Client: An arginine on one of the target's helices faces the binder. The target is a phage tail protein from Rhodobacterales, possibly one domain of it, and the binder is a nanobody, numbered sequentially along its chain.

Target: MTQLVLNALTDHYNRLRLQCYVVPGITQADGGPLEIYYDPPTNAQGNEIQTRAKGNTALTTLYTVLLLAKDKDGNRLFDDSAGTVQALTENVPGRVLTGIAAAIMTFSDGAKLGNSSSPAPTPDLSTG

Starting binder: QVKLEESGGGLVQAGGSLRLSCAASGSISGINVMGWFRQAPGKEREFVADIFYNFDATYYADSVKGRFTIYRDNYKNTVYLQMNSLKPEDTAVYYCNARKLRINAEYWGQGTQVTVSS

This is the structural model for those sequences.
């Protein structure tokens, strides 16, 4: 029972590896959208993030991105050197980091793109 | 399908206050961000404020920082925008926005008019 359940859980996790988040409104040098890859966070990764962040919300978002964001090949995008931490802290808008961290931490039910969205309303330009 | 219903708009004199509300209903599971955009006559729609559910982190456009406060009701899937020290330049249609970041889904309300007279 224990091993059969562990196998099913592990197989499920392995099918969800290398999810992709497209960062809105940011393009790379080649003109393509900025894409952040990640695996579903494990309990061990969550513990590491909490250890580094020491309960600070801004540091929680920072370490979520720093430790979990990957390229399309599954390699980490960021090292944890002081220079990288300083650059993410000082040279990246906090709202952008928070968006990436939120995407990584949200559970996926199969990572489908293009789900339905409401169209933006037409503006009323006649307001006095 | 997510439905967003705004309320609380209206006419107010400069220096006054209004509170906008936006209630989300329908398939709201997975909404990460709710917030407000506005569009004045002859201008492009601009960001005003949002709140990220995962971290309760809030962000504001520079033009409203210190005057506007966004917050949410944890139990009602409702977000509020308290607008203080209103200026004629704040006159616009205010749109509620909700996003499911993982699937790049975005939802809009129909808008509520805010008019600030001098």
């Amino acid at each position: 029972m224990t091993q059969l359940v562990l196998n099913a859980l592990t197989d499920h996790y392995n099918r969800l590896r290398l999810q992709c988040y497209v960062v809105p409104g940011i393009t790379q040098a080649d003109g393509g959208p900025l894409e952040i890859y990640y695996d579903p966070p494990t309990n061990a990764q969550g513990n590491e993030i909490q250890t580094r962040a020491k309960g600070n919300t801004a540091l929680t978002t920072l370490y979520t991105v720093l430790l979990l964001a990957k390229d399309k090949d599954g390699n980490r995008l960021f090292d944890d050197s002081a220079g990288t931490v300083q650059a993410l802290t000082e040279n990246v808008p906090g709202r952008v980091l928070t968006g990436i961290a939120a995407a990584i931490m949200t559970f996926s039910d199969g990572a489908k793109l293009g789900n339905s969205s409401s169209p933006a309303p037409t503006p009323d330009l006649s307001t006095g | 399908q997510v439905k967003l219903e705004e309320s609380g708009g209206g006419l107010v004199q400069a220096g006054g206050s209004l509170r906008l509300s936006c209630a989300a209903s329908g398939s709201i599971s997975g909404i990460n961000v709710m917030g407000w955009f506005r569009q004045a006559p002859g201008k492009e729609r601009e960001f005003v404020a949002d709140i990220f559910y995962n971290f309760d982190a809030t962000y504001y456009a520079d033009s409203v920082k210190g005057r506007f406060t966004i917050y949410r009701d944890n139990y009602k899937n409702t977000v509020y925008l308290q607008m203080n020290s209103l200026k004629p330049e704040d006159t616009a249609v205010y749109y509620c926005n909700a996003r499911k970041l993982r699937i790049n889904a975005e939802y809009w309300g129909q808008g509520t008019q805010v008019t600030v007279s001098s």

Consultant: That arginine is R95. It forms a salt bridge with binder D50 and packs against binder F47, F52 and Y59. All structures here are models, and every binding effect is a prediction, not a measurement. Each step starts from the incumbent, the best design so far.

Client: Classify A57H with L101W: enhancing, neutral or detrimental for affinity?

Consultant: Predicted detrimental. Binder A57 in CDR2 only grazes target T98, while L101 in CDR3 nestles against target Y21, G99, A102 and A103. Tryptophan may crowd that spot, but the variant has no reliable pose, and histidine could share the blame.

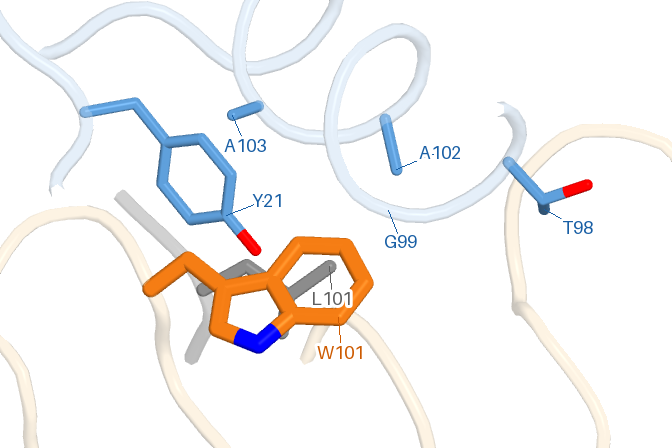
L101W near target Y21, G99, A102 and A103, with the old side chain gray, the new one orange and target residues blue. In every panel, a dashed line is a polar contact in that particular model; the text counts only contacts that most of the models share.

Client: Report the expected outcome of Y59I, N104S and Y107T.

Consultant: Likely impaired. Binder Y59 in CDR2 lies on target G94, R95 and T98, hydrogen-bonding to T98 and the G94 backbone. The two CDR3 residues touch little. Isoleucine lacks both ring and hydroxyl, a plausible cost, though the new contacts are uncertain.

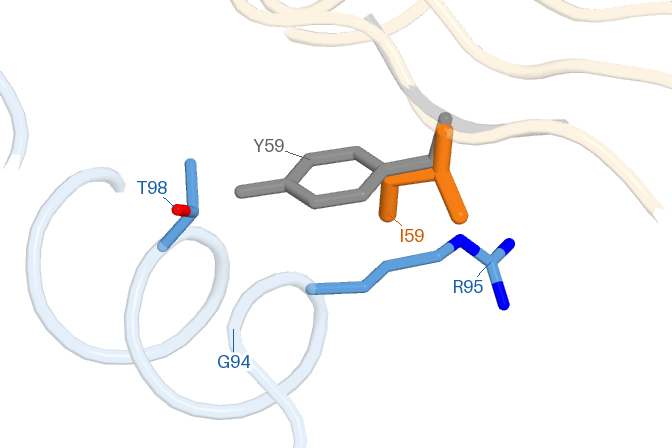
Y59I laid onto the incumbent's pose, beside target G94, R95 and T98.

Client: Your verdict on N54F with Y59W: help, hindrance or neither?

Consultant: A predicted help, and the new incumbent. In CDR2, N54 touches only target A102, whereas F54 reaches T61, A101, A102 and M105, although binder F55 cedes some packing. W59 keeps tyrosine's contacts except the G94 hydrogen bond. Broader nonpolar coverage may explain the gain, but neither mutation is isolated.

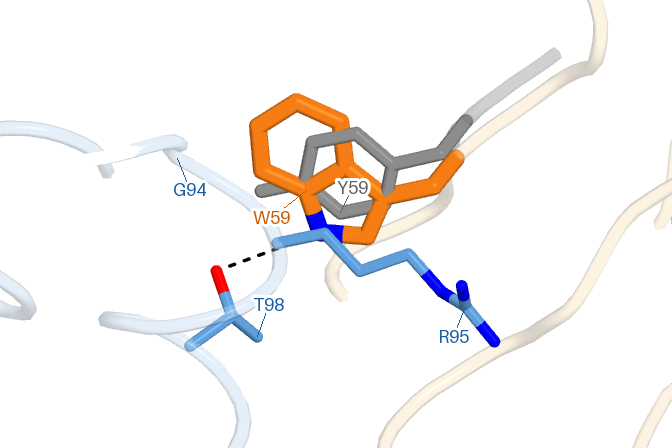
Y59W beside target G94, R95 and T98.

Client: How would you classify D50E, F52N and F55S?

Consultant: Strongly detrimental in the prediction, with no dependable pose. In CDR2, these lengthen the acid paired with target R95, remove the ring covering target R95, T98 and G99, and remove another touching target T60. Small polar replacements probably cover the helices poorly.

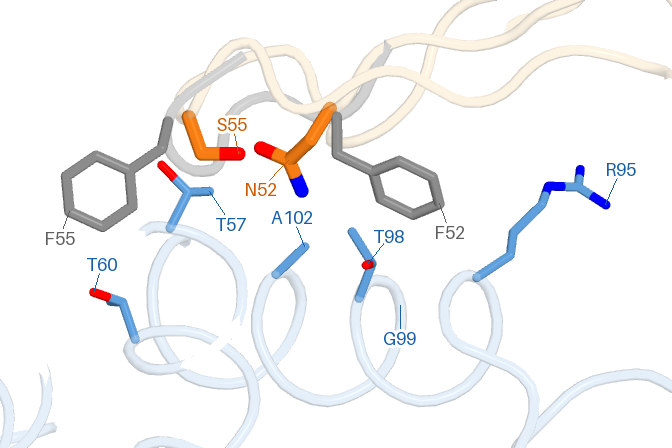
F52N and F55S laid onto the incumbent's pose, near target T60, R95, T98 and G99.

Client: What is expected of D50Y with F52Q?

Consultant: Likely severely impaired. Tyrosine cannot supply the salt bridge to target R95, and glutamine lacks phenylalanine's flat face. Either loss could matter, and no trustworthy pose emerges to separate them.

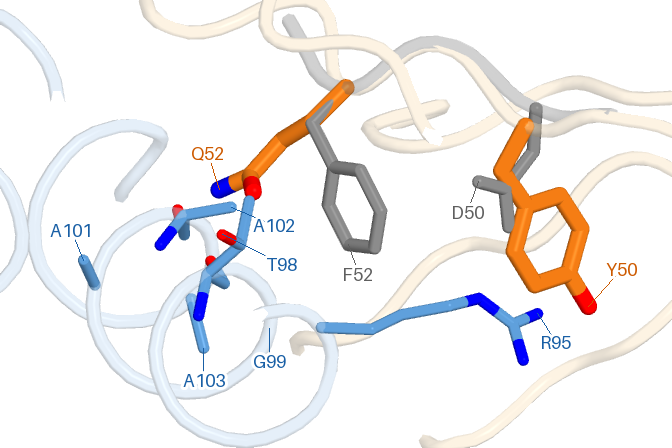
F52Q and D50Y laid onto the incumbent's pose, near target R95, T98 and G99.

Client: Do T58I and W59Y help or hinder?

Consultant: A major predicted hindrance. Binder T58 in CDR2 has no steady contact, so suspicion falls on losing tryptophan over target G94, R95 and T98. Yet tyrosine occupies that spot in the starting design, and without a credible pose the size of the drop is unexplained.

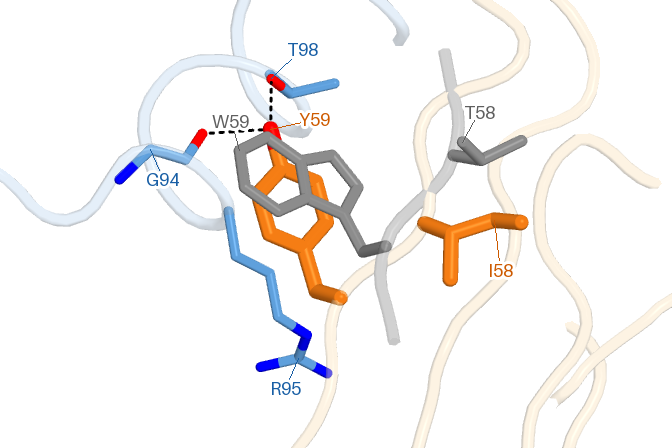
W59Y and T58I, with target G94, R95 and T98.

Client: Classify T58I, R102S and I103S.

Consultant: Predicted enhancing, so all three carry forward. In CDR3, R102 by now only brushes the target, while S102 hydrogen-bonds to the target T106 backbone and packs on F107. S103 gives up packing on target L113, and I58 stays out of contact. The pose shifts, and binder N104 gains a hydrogen bond to the target C20 backbone. Smaller side chains may let the loop settle.

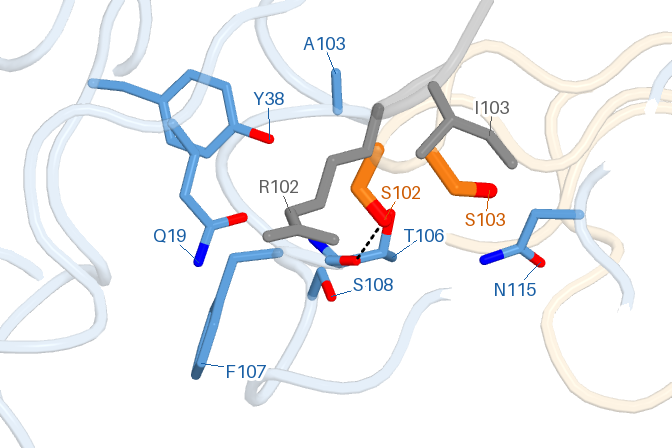
R102S and I103S near target Y38, T106, F107, S108 and N115.

Client: What is the outlook for N32F, F52L and F55W?

Consultant: Likely much impaired, with no convincing pose. Phenylalanine cannot make the hydrogen bond from N32 in CDR1 to target T106. Leucine removes the ring over target R95, and tryptophan adds bulk by target T61, A101 and A102. Staying hydrophobic is apparently not enough.

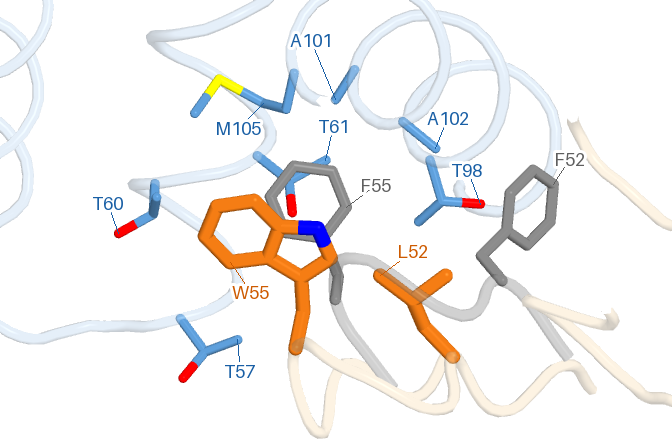
F55W and F52L near target T61, T98, A101 and A102.

Client: Your verdict on W59T with S102V?

Consultant: A large predicted hindrance. Threonine offers far less surface to target G94, R95 and T98, and valine lacks serine's hydroxyl beside target T106. The pose is unresolved, so both explanations are inferences.

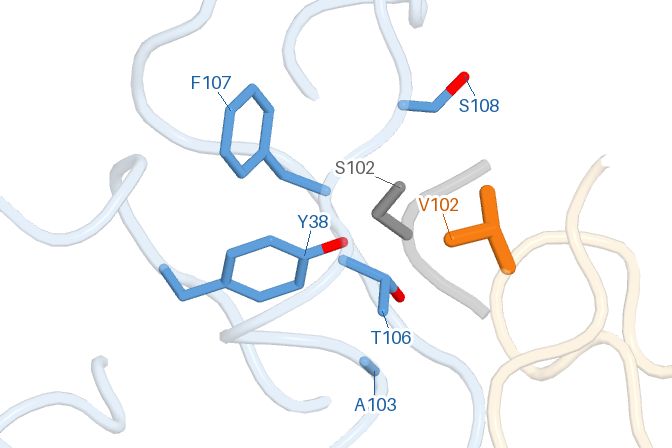
S102V near target T106, F107 and S108.

Client: How do F54S, R99K and S102Y classify?

Consultant: Strongly detrimental, as modelled. F54S removes packing on target M105 and T106, R99K in CDR3 keeps a positive charge near target R95, and S102Y puts a large ring where serine fits. No reliable pose shows which matters most.

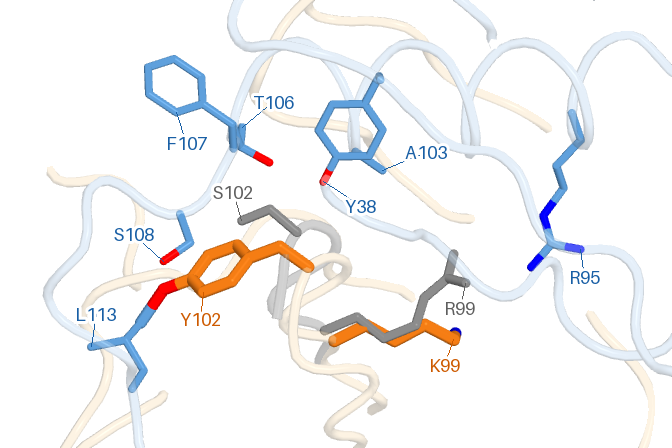
S102Y and R99K near target R95, T106, F107 and S108.

Client: Report the expected outcome of F55I with W59Y.

Consultant: Likely far weaker. I55 keeps target A101 and A102, trading T61 for T98. Y59 retains tryptophan's contacts and regains the hydrogen bond to the target G94 backbone. The contacts don't explain the drop, though reverting to tyrosine again accompanies one.

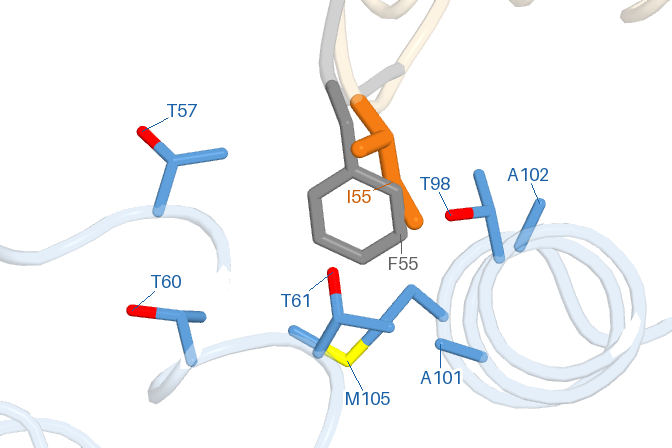
F55I near target T61, T98, A101 and A102.

Client: Are Y53F, D56N and A57S a help, a hindrance or neither?

Consultant: A predicted help, and they join the incumbent. These CDR2 positions have no steady contact, except that 57 skims target T98 before and after. Elsewhere, binder Y107 gains packing on target S116, and W59 loses its hydrogen bond to target T98. The benefit may be indirect, perhaps through loop shape.

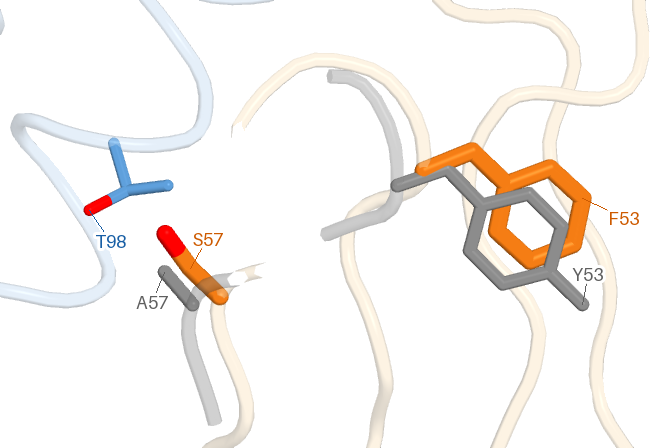
A57S and Y53F, with target T98.

Client: Classify F54Y, R99S and L101I.

Consultant: Predicted neutral, so the incumbent stays. Y54 still packs on target M105 and T106. S99 removes the like charge near target R95, and I101 keeps leucine's contacts while adding target G99. The pose shifts, and binder S102 loses target S108. Gains and losses may cancel.

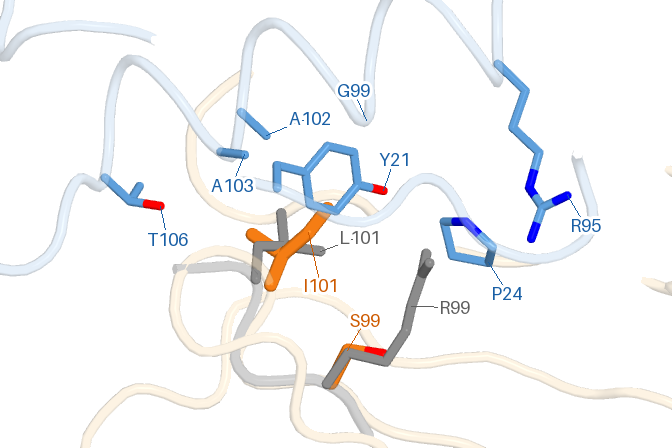
L101I and R99S near target Y21, R95, G99, A102 and A103.

Client: What is expected of F55H, W59Y and L101I?

Consultant: Likely heavily impaired. H55 leaves target A101 and A102 to pack on T57 and hydrogen-bond to T61. Y59 hydrogen-bonds to target G94 and T98, and I101 trades target A103 for G99. Binder F54 and S102 also lose target T106 and S108, respectively. New hydrogen bonds seemingly cannot replace the packing.

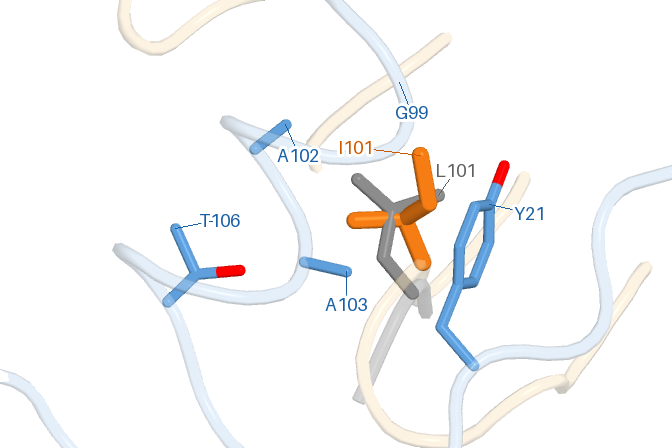
L101I near target Y21, G99, A102 and A103.

Client: And your verdict on F52Q, R99G and S102A?

Consultant: A serious predicted hindrance, with no secure pose. Glycine removes the like charge near target R95 but may loosen CDR3, and alanine trims the serine packed on target F107 and S108. Losing F52's ring over target R95, T98 and G99 is a recurring suspect.

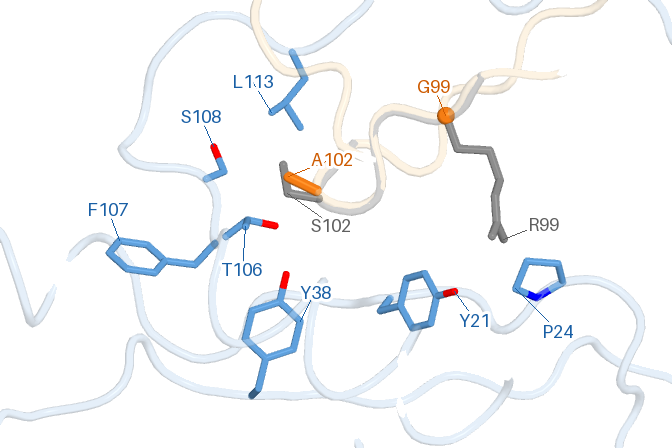
S102A and R99G laid onto the incumbent's pose, near target Y21, T106, F107 and S108.

Client: Which design is best overall?

Consultant: The one carrying Y53F, N54F, D56N, A57S, T58I, Y59W, R102S and I103S. It is predicted to bind far better than the start, with moderate confidence in its interface.

Final binder: QVKLEESGGGLVQAGGSLRLSCAASGSISGINVMGWFRQAPGKEREFVADIFFFFNSIWYADSVKGRFTIYRDNYKNTVYLQMNSLKPEDTAVYYCNARKLSSNAEYWGQGTQVTVSS

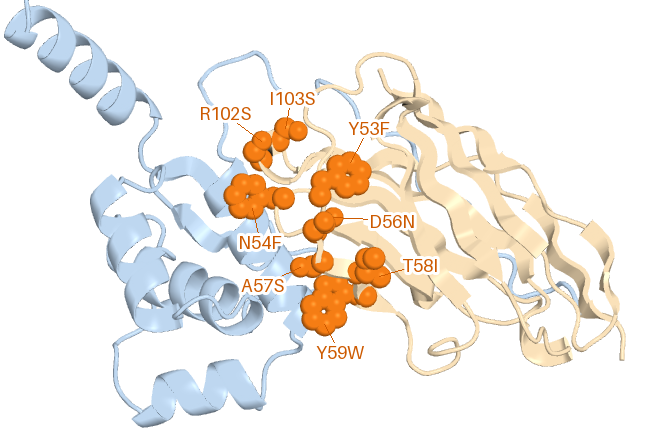
The final complex, with the target pale blue, the binder pale orange and side chains that differ from the start as orange spheres.

Client: What does this target want from a binder?

Consultant: The predictions favor a broad aromatic cover over its helical face. Binder F52 and W59 lie over target R95 and T98, with D50 supplying the countercharge. F54 covers target M105 and T106, where tyrosine also seems tolerated, and F55 covers target A101 and A102. Binder N32 hydrogen-bonds to target T106.

In CDR3, they favor a medium aliphatic side chain at 101 and serine at 102. Binder N104 bonds to the target backbone at C20 and V22, while binder residues 106 to 108 follow the target loop from S116 to P121.

They disfavor replacing binder D50, F52, F55 or W59, or adding bulk at binder 101 or 102, even where a new hydrogen bond appears. Because mutations always come in groups here, each single-position preference remains an inference.